# Changes to a minibinder against a Rhodospirillales response regulator

The target was a response regulator from Rhodospirillales, possibly a single domain of the protein. All structures and binding outcomes here are predictions from computed models, not measurements.

Target sequence: MKLLVVEDDPLIGPAVKAVLENAGYTVVGPLRDANKAARLGARERPDLALVDVYLAGGETGLTLARRLWEDNRIPSLLLTGFDHHGEAARDFAIGLLRKPVMPDALVDAIGAVGELLGGLRPSYIPPSLELFRSQAALAEMTAEPAGAHRAHSA

Starting design: MSKTDKTAIEAIKLAKKKLEEDPDENFDSAYKLVEWLVEFVKSRGSSPQMDKELKELMEMLKKAE

Co-folded model of the target and the binder:
Amino acid sequence: MKLLVVEDDPLIGPAVKAVLENAGYTVVGPLRDANKAARLGARERPDLALVDVYLAGGETGLTLARRLWEDNRIPSLLLTGFDHHGEAARDFAIGLLRKPVMPDALVDAIGAVGELLGGLRPSYIPPSLELFRSQAALAEMTAEPAGAHRAHSA
Amino acid sequence: MSKTDKTAIEAIKLAKKKLEEDPDENFDSAYKLVEWLVEFVKSRGSSPQMDKELKELMEMLKKAE
């Protein structure tokens, strides 16, 4: 599964990339700039974007997640420290992951979303993960599970 | 050394450089990175270079505290 990572912390972004690559994911990023992230999303066609809500000192991560979905049908998992973003994001994000997010919780959350995108029931949903979409709604968005990238890379 | 190890080590080296330049500005970010990498090493294992770099960063955080 190919992931787009959007995180403006110059230390956490590379660490998130390392954790996800160790779990077997292909990572685009980390990117700090929302406009560049939208352009690379369109070009690289990731299966999922992991987007910090707070970018460049503001909530531009919500706007980015909306653009990724509305323009390119790229689902986003939002990283947030606040509860109030859930209602705002339900129309364009696949879910949210509450900070602080430790490496095992991050890997579990991405795994659950990957199962959901593949038309499966998630086997485990970590407590910090809230999912906004049903399996049926998501199955219409995606043709294949995590293996689609191998066909695309040929 | 794996590509994942190289990426993590680059993050550690950046954290050490930033702490040397401005410990007050970078303490919280470097502390978060250490917490992340300790959990990563526990679950995945480490390498001699990773252990060295992480240990050095942890000592720098103690001094900047």
């Amino acid at each position: 599964m190919k992931l787009l990572v959007v995180e403006d912390d110059p230390l956490i972004g590379p660490a998130v990339k390392a954790v996800l690559e160790n779990a077997g994911y292909t990572v685009v990023g980390p990117l700090r700039d929302a406009n560049k992230a939208a352009r690379l999303g369109a070009r690289e066609r990731p299966d999922l974007a992991l987007v910090d809500v707070y970018l460049a000192g503001g909530e531009t991560g919500l706007t980015l997640a909306r653009r990724l979905w509305e323009d390119n049908r790229i689902p986003s998992l939002l990283l947030t420290g606040f509860d109030h973003h859930g209602e705002a994001a339900r129309d364009f994000a696949i879910g949210l992951l509450r900070k602080p997010v430790m490496p095992d919780a991050l890997v579990d959350a991405i795994g659950a979303v990957g199962e959901l995108l593949g038309g499966l029931r998630p086997s485990y949903i970590p407590p910090s993960l809230e999912l906004f979409r049903s399996q049926a709604a998501l199955a219409e968005m995606t043709a294949e599970p995590a293996g689609a990238h191998r066909a695309h890379s040929a | 050394m794996s590509k994942t190890d190289k990426t993590a080590i680059e993050a550690i080296k950046l954290a050490k450089k930033k702490l040397e330049e401005d410990p007050d500005e970078n303490f919280d970010s470097a502390y978060k990175l250490v917490e992340w990498l300790v959990e990563f090493v526990k679950s995945r294992g480490s390498s001699p270079q990773m252990d060295k770099e992480l240990k050095e960063l942890m000592e720098m955080l103690k001094k900047a505290e």

The 65-residue binder met the target with two helices. On helix 1, T4 and T7 lay against target A18, L14 and A15 against target L11, and K18 against target P10. On helix 2, W36 reached a hydrophobic patch formed by target A15, V16, V19, P103 and L106, with L33, E39 and F40 packed nearby. Binder S29 and K32 made polar contacts with target D9, and binder R44 with target N22.

Each variant was built on and compared with the parent sequence, meaning the best design up to that point.

## 1. L14Y+S29E+F40N

L14Y+S29E+F40N was expected to weaken binding. In the parent, L14 packed against target L11, S29 hydrogen-bonded to target D9, and F40 covered target V19 and N22. The variant could not be placed reliably on the target. A glutamate near an aspartate, a bulkier residue at 14 and the loss of a hydrophobic ring at 40 were all plausible causes. The parent was kept.

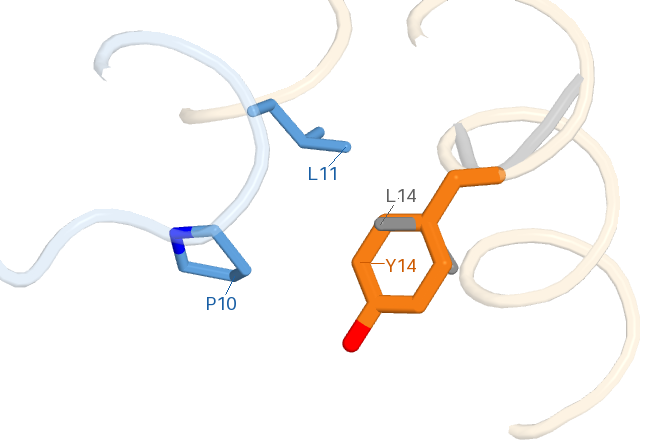
L14Y near target P10 and L11, laid onto the parent's pose, with the old side chain gray, the new one orange and target residues blue. Here and below, any dashes link polar atoms that lie close in one sampled model; the text follows the consensus of the predictions, so the two can differ.

## 2. T4H+T7N+K18L

Benchmarked against the parent sequence, T4H+T7N+K18L ranked lower for predicted binding. All three positions lay on helix 1, where T4 had touched target A18 and N22, T7 target K17 and A18, and K18 target P10. No dependable pose emerged, so the contacts could not show which change mattered. None was retained.

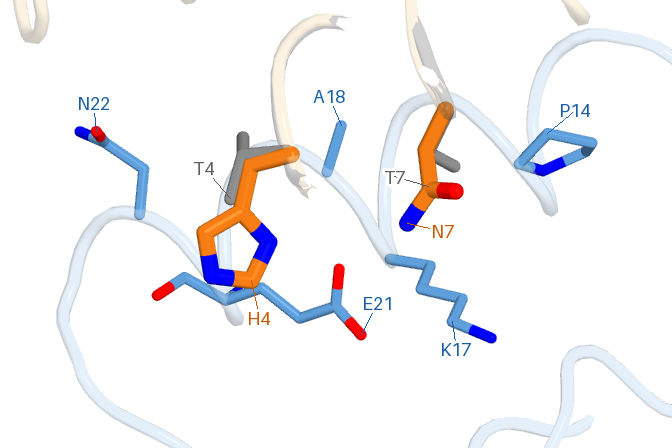
T4H and T7N laid onto the parent's pose, beside target K17, A18 and N22.

## 3. W36S

For W36S, the predicted outcome was a loss of affinity. The tryptophan had filled the target's hydrophobic patch and hydrogen-bonded to the backbone of target V101. With serine, the binding mode became uncertain. So small and polar a side chain presumably left the patch uncovered, and W36 stayed.

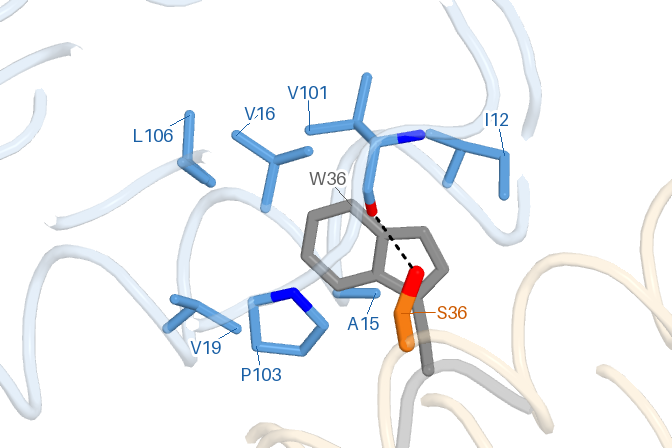
W36S among target A15, V16, V19, V101 and P103.

## 4. S29F

S29F was expected to reduce affinity. It replaced the helix 2 hydroxyl that bonded to target D9, and the model found no convincing placement. A rigid, nonpolar ring may have been a poor neighbor for that charged loop residue. The change was dropped.

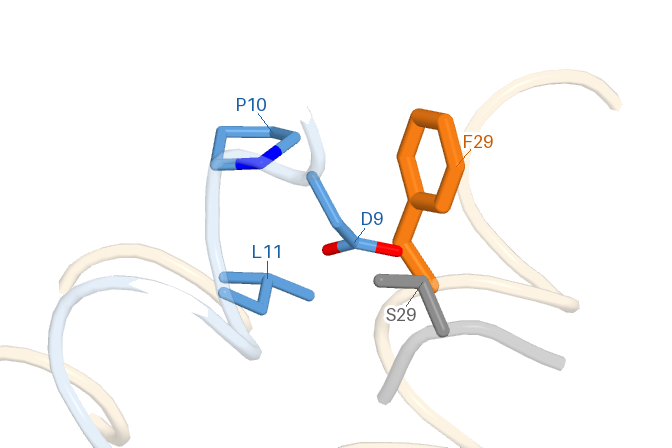
S29F beside target D9, P10 and L11.

## 5. F40R

Compared with the parent sequence, F40R ranked lower for modeled binding. The phenylalanine on helix 2 had rested on target V19 and N22, whereas the arginine variant had no trustworthy pose. A charged group was probably a poor substitute for a ring lying over valine. F40 remained.

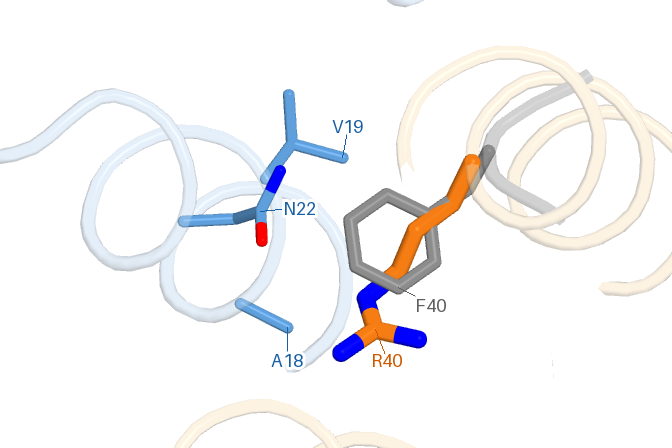
F40R laid onto the parent's pose, near target A18, V19 and N22.

## 6. L14V+F40G+R44E

The prediction for L14V+F40G+R44E was a loss of affinity, and its position on the target was unresolved. The changes shortened the side chain facing target L11, removed the one covering target V19, and reversed the charge of the residue that hydrogen-bonded to target N22. Glycine also tends to destabilize helices. These effects could not be separated, and the parent stood.

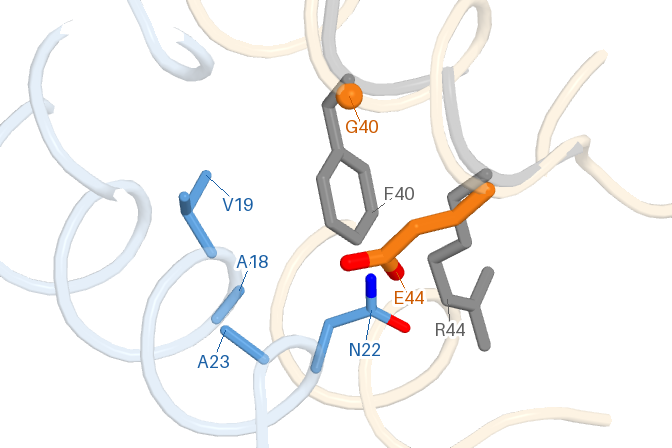
F40G and R44E laid onto the parent's pose, near target V19 and N22.

## 7. L33F

L33F was expected to weaken binding. L33 on helix 2 had packed against target L11, and no reliable complex was obtained with phenylalanine. Both residues are hydrophobic, so shape was the likelier problem: a flat ring may not have fitted where the branched leucine did. Leucine was kept.

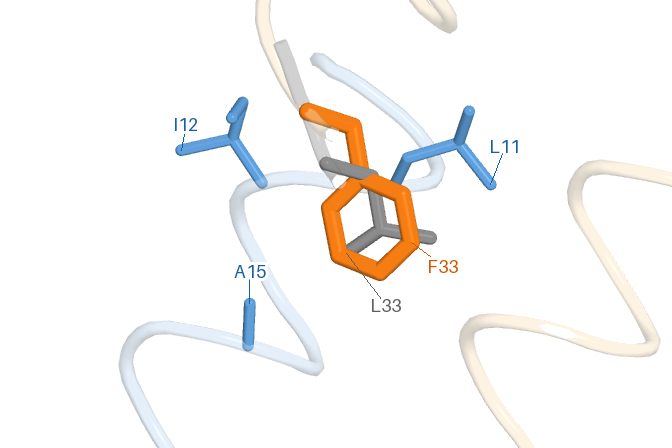
L33F beside target L11, I12 and A15.

## 8. K32F

Against the parent sequence, K32F placed lower for predicted binding. The lysine on helix 2 had formed a salt bridge with target D9, which phenylalanine cannot do, and the variant's pose was uncertain. Either the missing charge or the stiff ring could have been responsible. The change was not adopted.

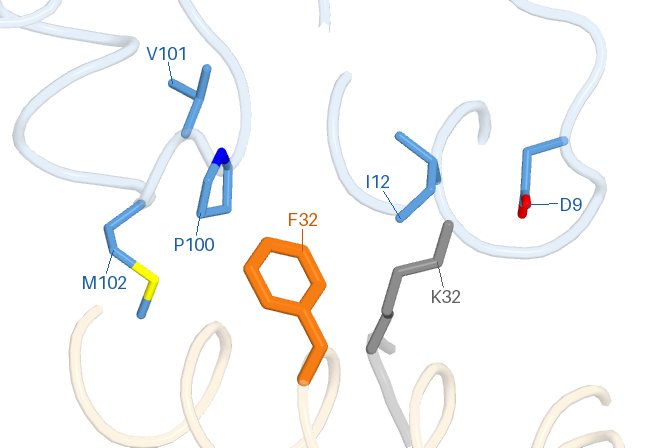
K32F near target D9, I12, V101 and M102.

## 9. T4S+S29G+E39A

For T4S+S29G+E39A, the predicted outcome was essentially unchanged affinity. S4 kept target N22 but lost A18. G29 only grazed target D9 and L11, giving up the hydrogen bond, and A39 kept target P103 but lost M102. The salt bridge from binder K32 to target D9 also disappeared.

Neither polar link to D9 therefore seemed essential, suggesting that S29F and K32F had suffered more from the rings they added than from the bonds they removed. The parent was retained.

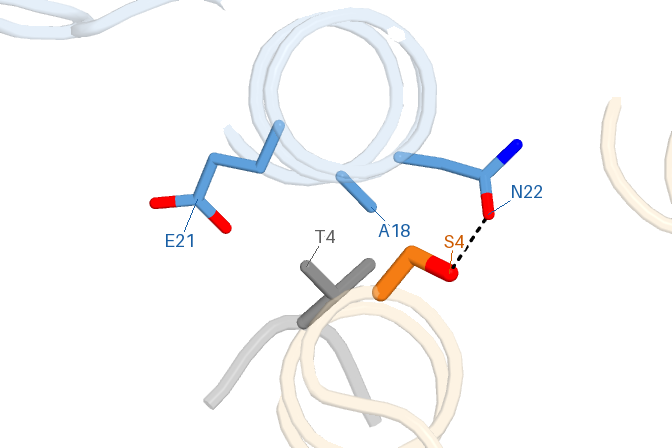
T4S beside target A18, E21 and N22.

## 10. L14R

L14R was expected to lower affinity. It placed a charge where helix 1 had met target L11, leucine against leucine, and no well-defined pose resulted. Tyrosine and valine at 14 had also appeared in lower-ranked variants, though with other changes. The site seemed to prefer a hydrophobic residue of leucine's size, and L14 stayed.

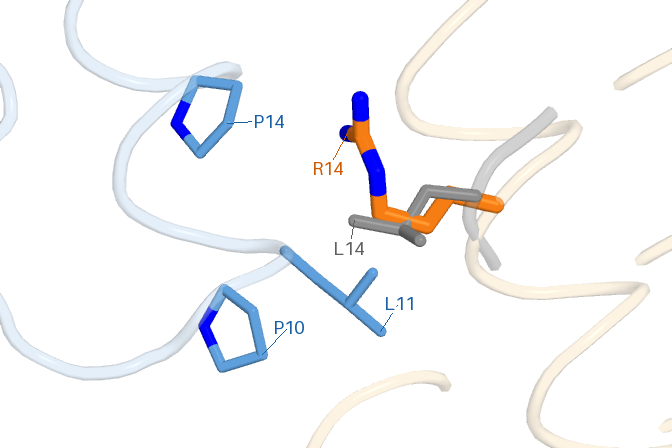
L14R near target P10, L11 and P14.

## 11. A15E+K18E+A30I

Benchmarked against the parent sequence, A15E+K18E+A30I ranked lower for computed binding. Binder A15 had packed on target L11, K18 on target P10, and A30 had only brushed target L11. The variant did not settle into a reliable pose. Two new acids near nonpolar residues and the target's acidic loop may have been unfavorable, or isoleucine may have crowded the site. All three were discarded.

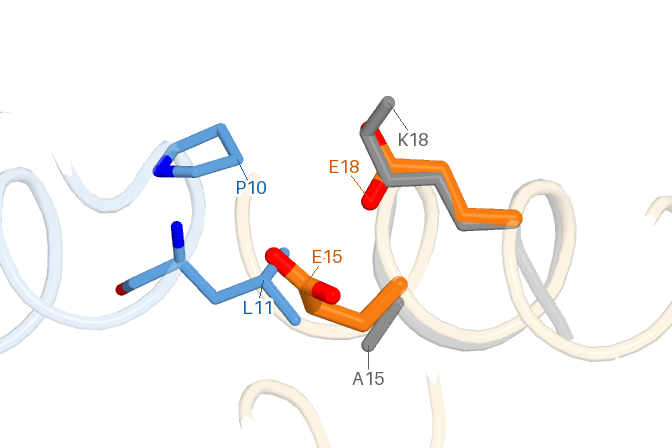
A15E and K18E laid onto the parent's pose, beside target P10 and L11.

## 12. A8I+S29R+W36F

The predicted outcome for A8I+S29R+W36F was a large gain of affinity. On helix 1, I8 packed against target A18, which alanine had hardly reached. R29 lay along target D9, P10 and L11 and formed a salt bridge with D9, while binder K32 lost its own. F36 gave up target L106 and the backbone hydrogen bond, but kept target A15, V16, V19 and P103 and packed on V101 and M102. Binder S43 gained a hydrogen bond to target D104.

Position 36 thus appeared to need aromatic bulk more than tryptophan's hydrogen bond, and position 29 accepted a large side chain that was flexible and positive. No single change could be credited. This variant became the parent sequence.

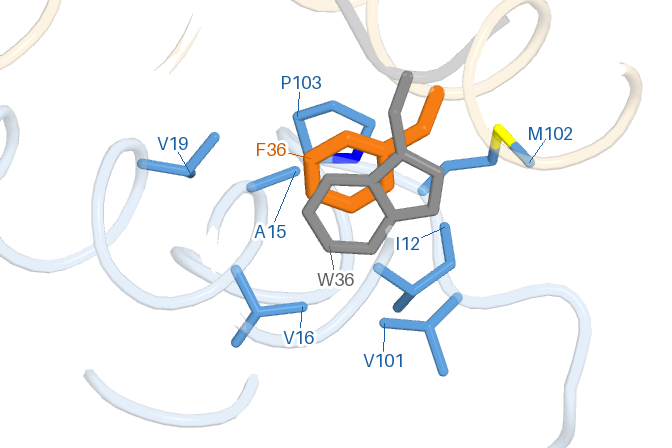
W36F among target A15, V16, V19, V101, M102 and P103.

## 13. N26W

N26W was expected to improve binding greatly. The asparagine on helix 2 had made no lasting target contact, whereas tryptophan packed on target P10 and L11. Its broad ring probably extended the hydrophobic interface over both residues.

Elsewhere, binder F36 gained target I12, and binder E39 hydrogen-bonded to the backbone of target D104, although this brought like charges close. Binder K18 and R29 lost target P10, and R29 lost its salt bridge, again suggesting that pairing with target D9 was dispensable. N26W was carried forward.

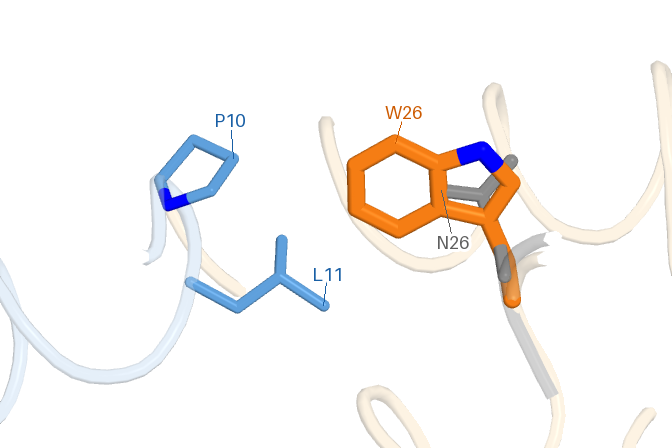
N26W beside target P10 and L11.

## 14. A11L+V34A+A64L

Compared with the parent sequence, A11L+V34A+A64L ranked higher for predicted binding. Binder A11 on helix 1 had scarcely reached target L11, while the new leucine packed on target P14 and A15. Binder R29 regained target P10 but left D9, and binder T7 and I8 lost target P14 and A18, respectively.

Position 34 on helix 2 and position 64 on helix 3 had no steady target contact before or after. A11L was therefore the likeliest contributor, though effects on the fold could not be excluded. All three changes entered the parent.

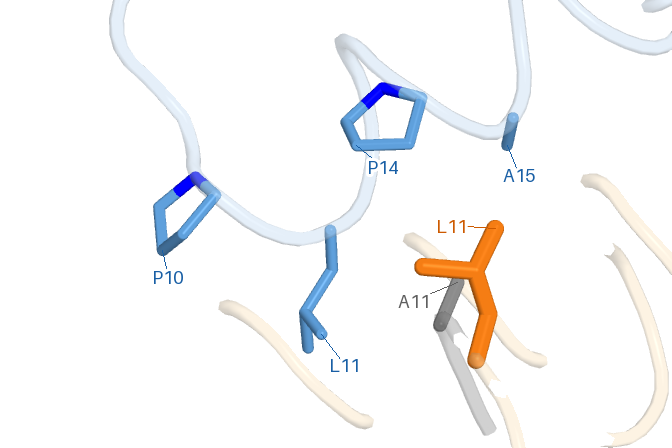
A11L near target P10, L11, P14 and A15.

## 15. S43K

For S43K, the prediction was little or no change in affinity. Serine on helix 2 had hydrogen-bonded to target D104, and lysine packed against the same residue and formed a salt bridge. The cost of desolvating and ordering a lysine may have offset the attraction. S43 was kept.

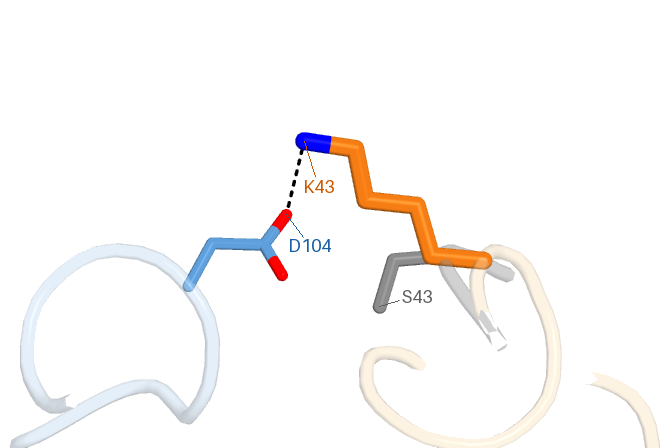
S43K beside target D104.

## 16. A30M+L33V+F40W

A30M+L33V+F40W was expected to weaken binding severely. In the parent, A30 grazed target L11, L33 packed against it, and F40 lay on target V19 and P103. The variant had no credible pose. All three replacements on helix 2 were hydrophobic, which pointed to a mismatch of size or shape without identifying the position responsible. The parent stood.

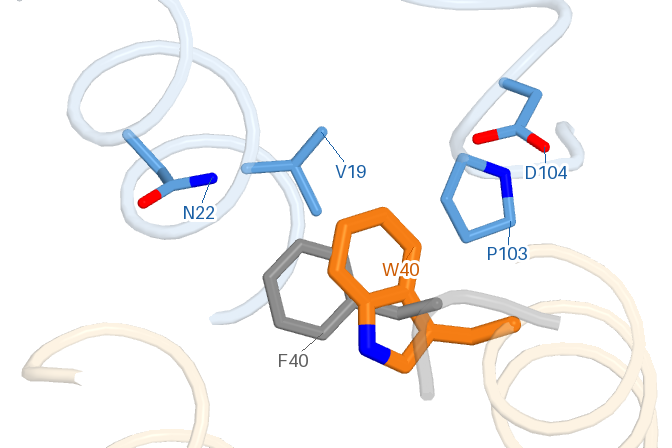
F40W near target V19, N22, P103 and D104.

## 17. L11M

Benchmarked against the parent sequence, L11M ranked lower for modeled binding. Binder L11 had packed on target P14 and A15, but methionine reached only P14. Leucine's branched end apparently filled this spot better than a flexible, unbranched chain, and it was retained.

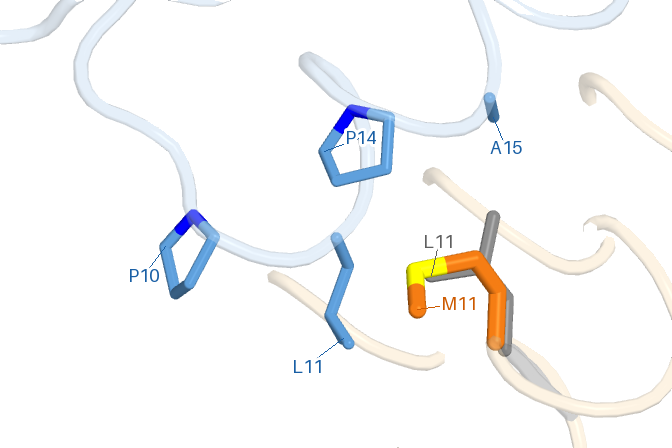
L11M near target P10, L11, P14 and A15.

## Final design and what the target wants

The best design was variant 14, which carried A8I+A11L+N26W+S29R+V34A+W36F+A64L. It ranked far above the start for predicted binding, and its interface was modeled with confidence.

Final sequence: MSKTDKTIIELIKLAKKKLEEDPDEWFDRAYKLAEFLVEFVKSRGSSPQMDKELKELMEMLKKLE

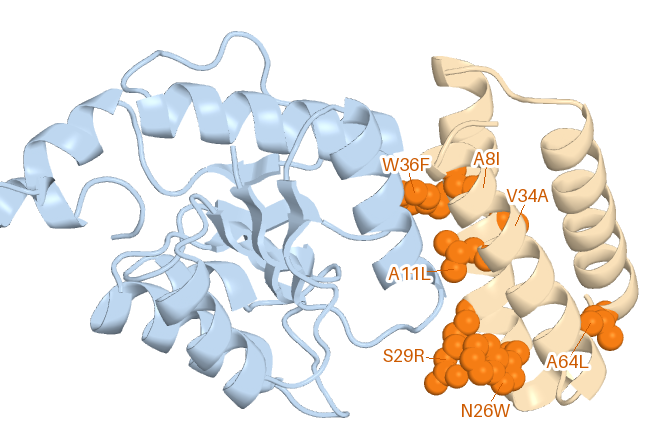
The final complex, with the target pale blue, the binder pale orange and side chains that differ from the start as orange spheres.

The predictions favored well-fitted hydrophobic cover of two neighboring target surfaces. Around target P10, L11, P14 and A15, they favored tryptophan at binder 26, the clearest single gain, and leucines at binder 11, 14 and 33, with binder A15 alongside. On the patch spanning target I12, A15, V16, V19 and V101 to P103, they favored an aromatic residue at binder 36, phenylalanine in the best design, flanked by F40.

The edges were more forgiving. Binder 43 could meet target D104 with serine or lysine, and a variant with smaller residues at binder 4, 29 and 39 held level. Salt bridges to target D9 appeared optional, since binder R29 and K32 ended up packing on target P10 and I12 instead.

The predictions argued against arginine at binder 14 or 40, a small polar residue at 36, phenylalanine at 29, 32 or 33, and methionine at 11. Added hydrophobic bulk was favored where it reached uncovered target surface, but was generally disfavored where a side chain already fitted.